The target is a DUF4377 domain-containing protein from Bacteroidota.

Target sequence: MKNIIFLSLFAIILFANCQDEVTPPDNNNDLVEATITMPNPMACPTICCSGWFIDIDGVQHHFIDFPEDSDFTSADIENYPVEVLISYEDSDECWEITIVLLEIEAN

Starting minibinder sequence: SFKEEFKFIFREFKNLAGDPEDKEKHREKLEEFEEFEEDFKEYLKEKGEVDDDELEILLMIESIIDYIKRVLYN

Predicted complex (target, then binder):
């Protein structure tokens, strides 16, 4: 009488997600909530008539461009307003009103 | 100066545009912004020339006024 041997080896244990390596590097702790409220409604031939308005802590700001390497861009916006997570810095552009987005993610 | 005043106008406009339903505030700001534009054009006419910053203000304030009129009358 020969034995029937089924080899079911759990050779692979996928440990779900020790989150140490999936932890985003650095900057997520520095991102703030913001809301892109509308495209800049101005129509004139200067760069300061372009871009978007964005609400940060109840204060409207203006920005001209998404970050160069951003996965989130204007093409991802179907409807306004849009909730996002950002980091940014002040700039001298457009009468010192315009901020520069450094990072942006969907929220 | 007109440059400093325009900086405040742009800040005010950003906040105004975020509340398109407040027609009364749009009427108030339209009146203020039209007065600024009139005064600025008068100043430029007497000065006799326009620098790049002043040209930008002219283009932007006209666009701001046109937008507010569209909100009010469209």
């Amino acid at each position: 009488m020969k034995n029937i041997i089924f080899l079911s080896l759990f050779a692979i244990i996928l440990f779900a997600n020790c989150q140490d390596e999936v932890t985003p590097p650095d900057n997520n702790n520095d991102l703030v909530e913001a809301t892109i409220t509308m495209p800049n409604p101005m129509a004139c031939p200067t760069i300061c008539c372009s871009g978007w308005f964005i609400d940060i802590d109840g204060v409207q700001h203006h920005f001209i461009d998404f970050p160069e390497d951003s996965d989130f861009t204007s093409a991802d916006i179907e409807n306004y307003p849009v909730e996002v997570l950002i980091s940014y810095e002040d700039s001298d552009e457009c009468w010192e009103i315009t901020i520069v987005l450094l990072e942006i993610e969907a929220n | 100066s007109f440059k400093e005043e325009f900086k405040f106008i742009f800040r005010e406009f950003k906040n105004l545009a975020g509340d398109p339903e407040d027609k009364e505030k749009h009427r108030e700001k339209l009146e203020e912004f039209e007065e600024f534009e009139e005064d600025f054009k008068e100043y430029l006419k007497e000065k006799g020339e326009v620098d790049d910053d002043e040209l930008e203000i002219l283009l932007m304030i006209e666009s701001i006024i046109d937008y507010i009129k569209r909100v009010l009358y469209n």

All structures and binding effects here are computed, and would need experiments to confirm them.

## Mutant 1: F10Y and E56I

For binding to the target, F10Y with E56I is predicted to be very harmful. In the parent, the best design so far, F10 in helix 1 rests against target F53 and I97, while E56 in helix 3 touches target T46 and hydrogen-bonds to target W95. Tyrosine adds a hydroxyl at a nonpolar contact, and isoleucine cannot make that bond. The mutant has no reliable placement, and either swap could be responsible.

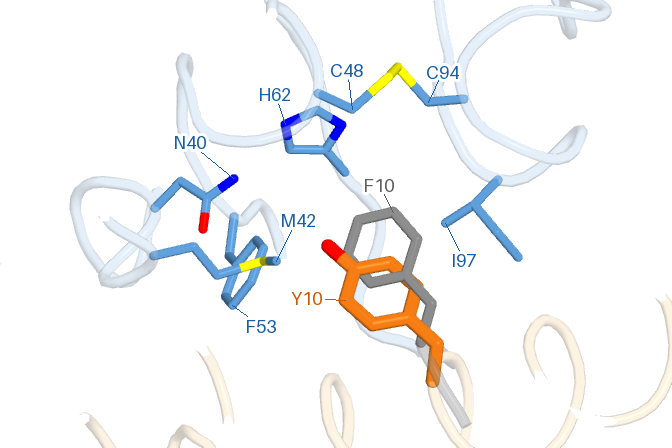
F10Y overlaid on the parent's pose near target M42, F53 and I97, with the old side chain gray, the new one orange and target residues blue. In every panel, a dashed line is a polar contact in that particular model; the discussion ignores those that don't recur across predictions.

## Mutant 2: K3M and M60R

With K3M and M60R applied, predicted binding is sharply reduced. Binder K3 lies against target W95, and M60 against target M42 and C48. A charge among those sulfur-containing side chains is plausibly costly, but the swaps are not separated and the mutant's position is uncertain.

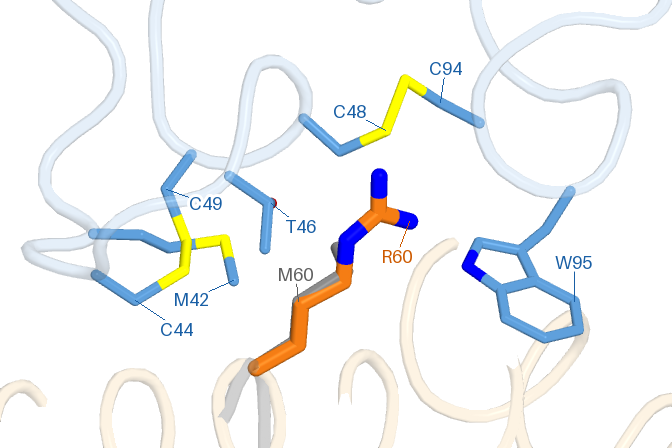
M60R overlaid on the parent's pose near target M42, C48 and W95.

## Mutant 3: K7F and Y67V

The K7F/Y67V mutant probably binds far worse, with no dependable binding mode modelled. Phenylalanine cannot keep K7's salt bridge to target E96, and valine may be too short to replace Y67 against target P41. Either loss could matter.

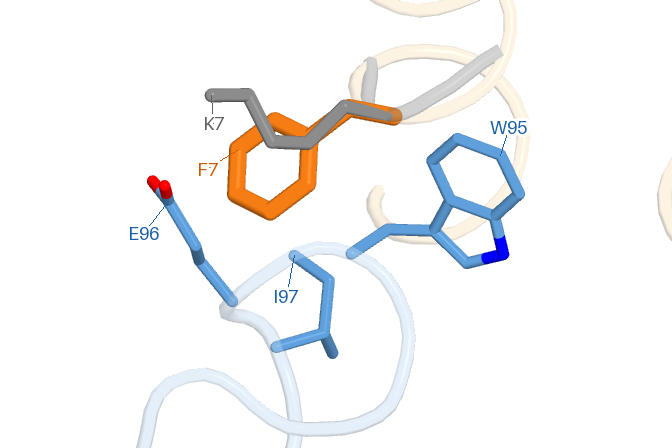
K7F overlaid on the parent's pose near target W95, E96 and I97.

## Mutant 4: G18L

G18L is predicted to benefit binding. The binder's loop glycine only grazes target Q60, whereas leucine lies against both Q60 and T37. The added packing apparently outweighs the loss of binder R11 and K14 contacts with target I97, and of K14's hydrogen bond to the Q60 backbone. This mutant becomes the parent.

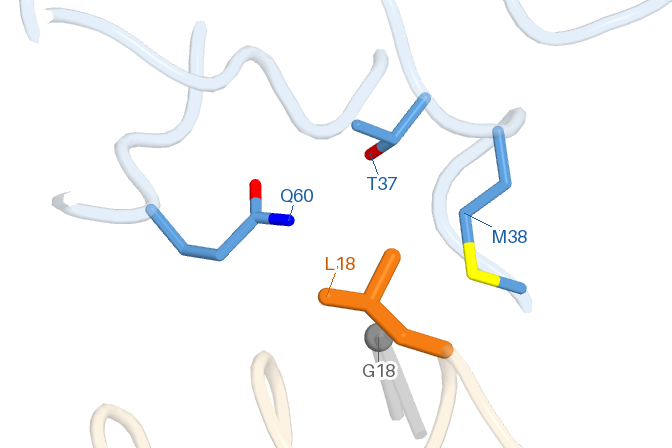
G18L beside target T37, M38 and Q60.

## Mutant 5: F8L and E49S

With F8L and E49S applied, binding is expected to hold steady. Neither position, in helix 1 and a loop respectively, makes lasting contact with the target before or after. The parent is retained.

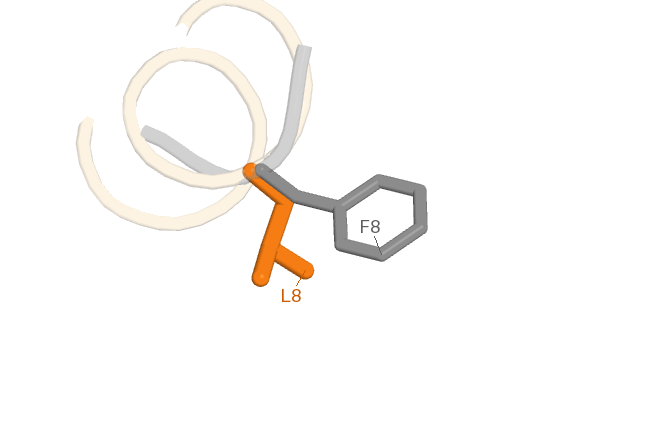
F8L, with no target residue close enough to draw.

## Mutant 6: E56R

The E56R mutant is predicted to bind far worse, and cannot be placed reliably. The parent's E56 touches target T46 and C48 and accepts a hydrogen bond from W95. Arginine is longer, positive and a donor, so it probably cannot fill that role.

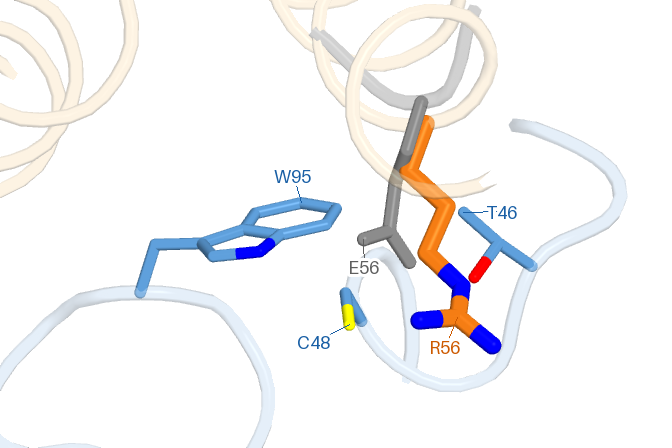
E56R near target T46, C48 and W95.

## Mutant 7: E54S

E54S is computed to be inconsequential for binding. Binder E54 merely brushes target W95, and serine makes no lasting contact. Binder E56 also loses its contact with target C48, at no evident cost. The swap is not kept.

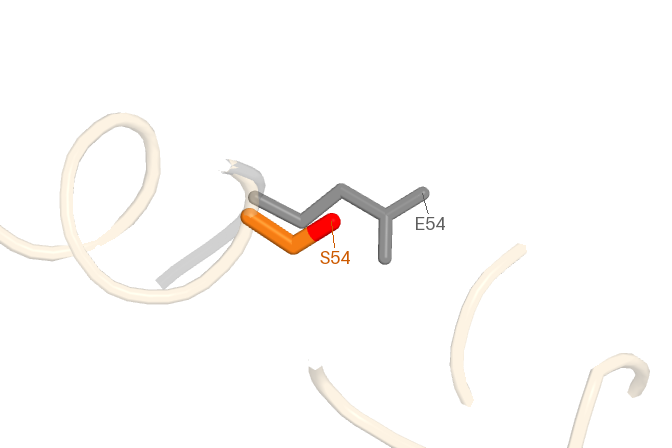
E54S, with no target residue near enough to show.

## Mutant 8: K7M

With K7M applied, predicted binding is maintained. Methionine still touches target W95 but gives up the I97 contact and the E96 salt bridge, so that bridge appears dispensable. The parent keeps K7.

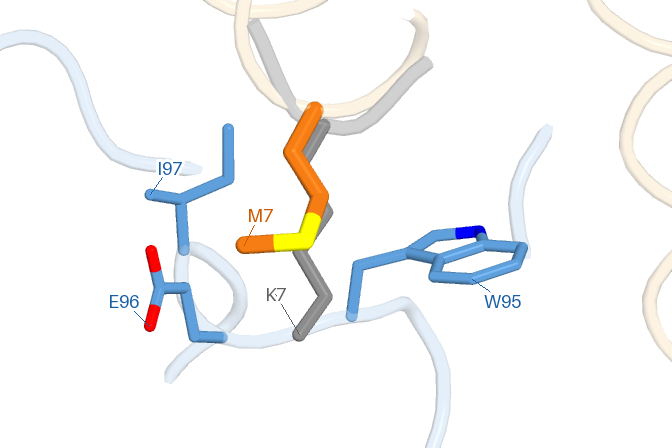
K7M beside target W95, E96 and I97.

## Mutant 9: L18A and E56I

The L18A/E56I mutant is expected to bind far worse, and its placement is unresolved. Alanine shortens the side chain that reaches target T37 and Q60, while isoleucine removes the acceptor for target W95. Given E56R, the second swap is the likelier cause, though it is not isolated.

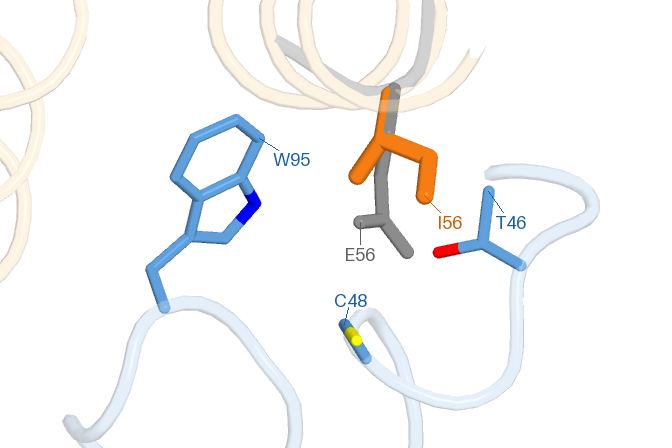
E56I overlaid on the parent's pose near target T46, C48 and W95.

## Mutant 10: D53I

For predicted binding, D53I makes little difference. Both side chains rest against target W95, suggesting that this contact needs no charge. Binder M60 gains contact with W95 as E56 loses target C48. The parent stands.

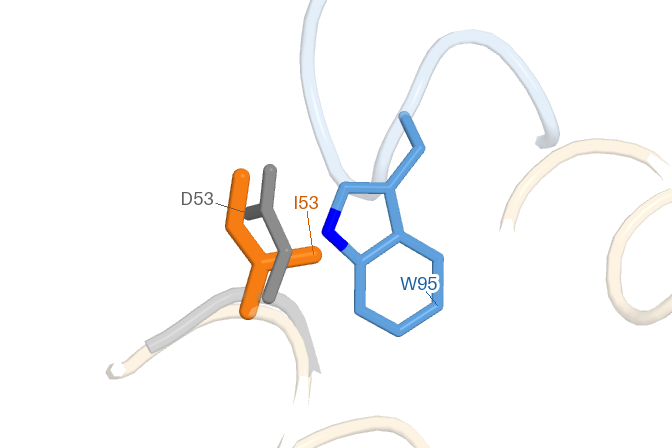
D53I beside target W95.

## Mutant 11: F10Y and F13S

With F10Y and F13S applied, predicted binding falls steeply and no clear arrangement emerges. Both parent rings touch target M42 and F53, with F10 also reaching H62 and I97, and F13 reaching P41. Adding a hydroxyl to one ring and removing the other probably disrupts this nonpolar cluster, in unknown shares.

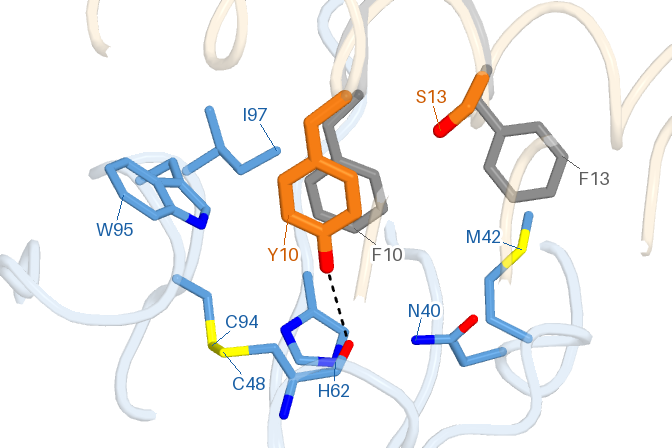
F10Y and F13S near target M42, H62 and I97.

## Mutant 12: F6S and A17V

The F6S/A17V mutant is predicted to bind far worse, without a trustworthy placement. Serine removes the ring lying against target W95, and branched valine may crowd the spot where A17 meets target M38. Either could explain the drop.

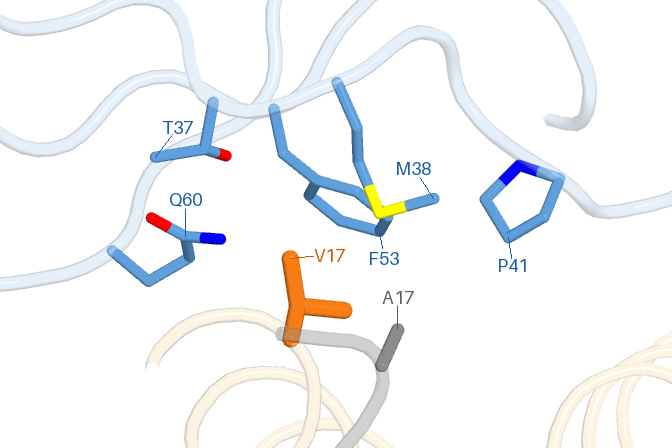
A17V near target M38, P41 and F53.

## Mutant 13: M60K and S63R

M60K with S63R is computed to be very harmful to binding, leaving the complex ill defined. Lysine puts a charge by target M42 and C48, as arginine did in mutant 2. S63R replaces a small residue that touches M42 and hydrogen-bonds to the target A43 backbone. Neither swap is tested alone.

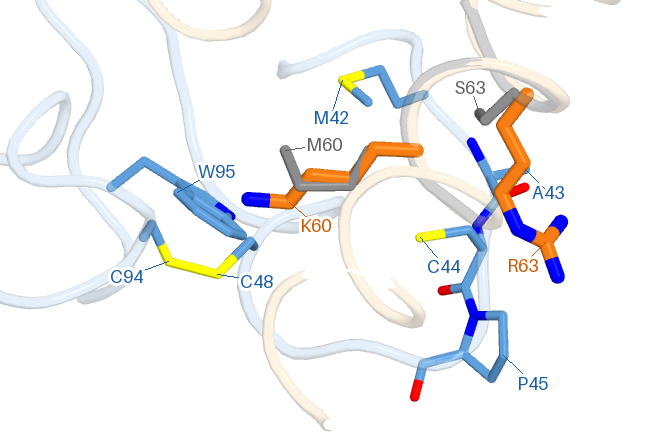
S63R and M60K overlaid on the parent's pose near target M42, A43 and C48.

## Mutant 14: A17K

With A17K applied, binding is expected to be greatly reduced, and the binder's position becomes uncertain. A long, charged side chain replaces the methyl group against target M38. Together with the mutant containing A17V, this suggests limited room there.

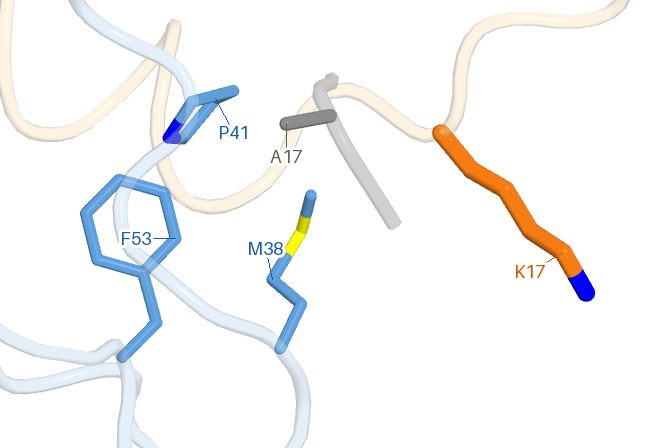
A17K overlaid on the parent's pose near target M38, P41 and F53.

## Mutant 15: E56A

The E56A mutant is predicted to bind far worse, again with no reliable placement. Alanine adds neither bulk nor positive charge, so the likely cause is losing glutamate's hydrogen bond to target W95 and its reach toward T46. Every replacement tried here lacks that carboxylate.

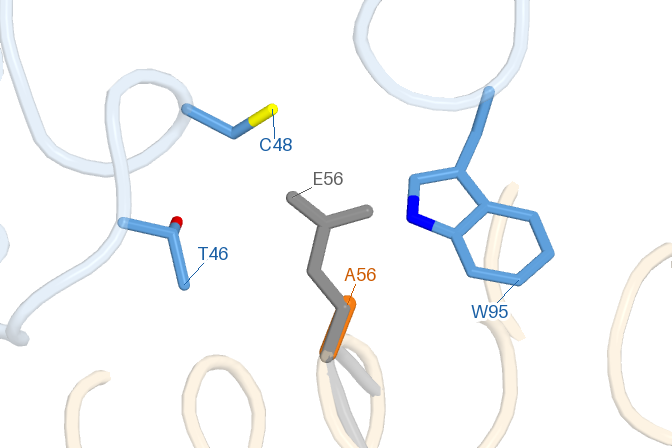
E56A overlaid on the parent's pose near target T46, C48 and W95.

## Mutant 16: L18P and E34Q

For binding, L18P with E34Q is predicted to be beneficial. Proline keeps target T37, trades Q60 for M38, and may stiffen the loop. Binder K14, A17 and M60 gain contact with target I97, F53 and W95 respectively, while F10, E56 and L59 lose H62, C48 and T46. Position 34, in helix 2, makes no lasting target contact, so proline is the likelier contributor, though this is unproven. Both swaps carry forward.

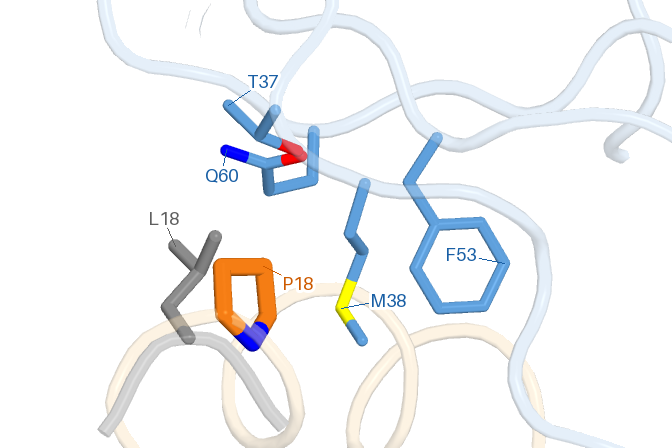
L18P beside target T37, M38 and Q60.

## Mutant 17: K14A

With K14A applied, predicted binding is enhanced. Alanine keeps lysine's contacts with target F53 and Q60 but drops H61, H62 and I97. Binder R11 now hydrogen-bonds to the target Q60 backbone, and F10 reaches target W95, so the smaller residue may let helix 1 settle better. This mutant becomes the parent.

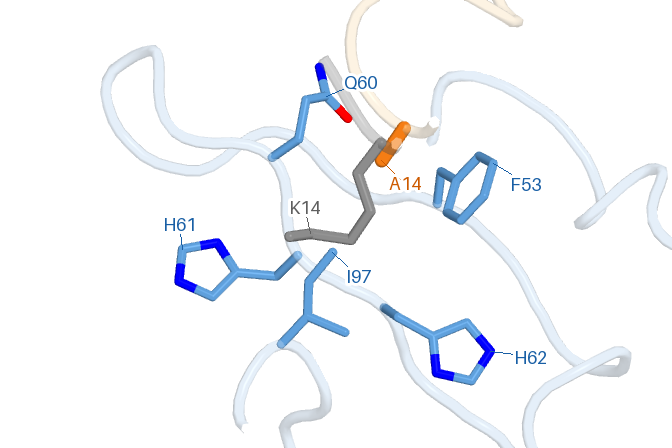
K14A beside target F53, Q60, H61, H62 and I97.

## Mutant 18: K3E

The K3E mutant is expected to bind about equally well. Glutamate touches target W95 as lysine does, suggesting that the sign of the charge matters little, although binder F10 loses its W95 contact. The swap is not kept.

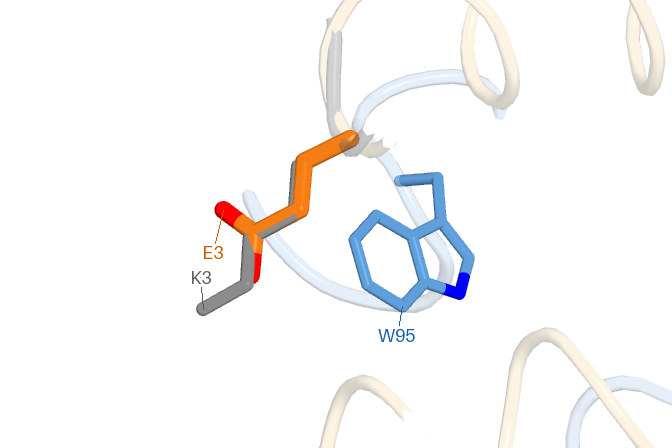
K3E beside target W95.

## Final design and target preferences

The best design is mutant 17, which differs from the start by K14A, G18P and E34Q. Its modelled interface is confident, and its predicted binding is far better than the starting design's.

Final sequence: SFKEEFKFIFREFANLAPDPEDKEKHREKLEEFQEFEEDFKEYLKEKGEVDDDELEILLMIESIIDYIKRVLYN

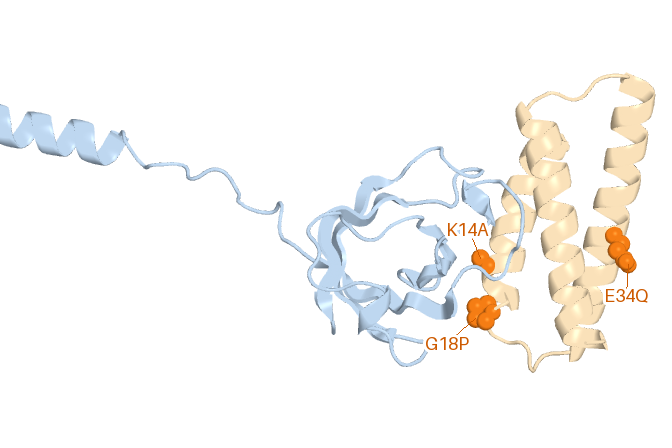
The final complex, with the target pale blue, the binder pale orange and the changed side chains as orange spheres.

The predictions favor a largely nonpolar face on binder helices 1 and 3. F10 and F13 cover target M42 and F53, F6 and I57 meet target W95, M60 spans target M42, C48 and W95, and Y67 meets target P41. Evidence for F6, F10, F13, M60, S63 and Y67 comes only from double swaps, and I57 is untested.

The clearest polar preference is binder E56, which hydrogen-bonds to target W95 and T46 in the final model. Binder S63 and R11 add bonds to the target backbone at A43 and Q60. The predictions also favor alanine at binder positions 14 and 17, and leucine or proline over glycine at 18, against target T37. Binder positions 3, 7, 53 and 54 tolerate the single swaps tried.

The changes to avoid, by these predictions, are replacing E56 and putting a long, charged residue at 17. With less certainty, they also include positive charge at 60, bulk at 63, and shrinking or adding polarity to the interface's aromatic residues.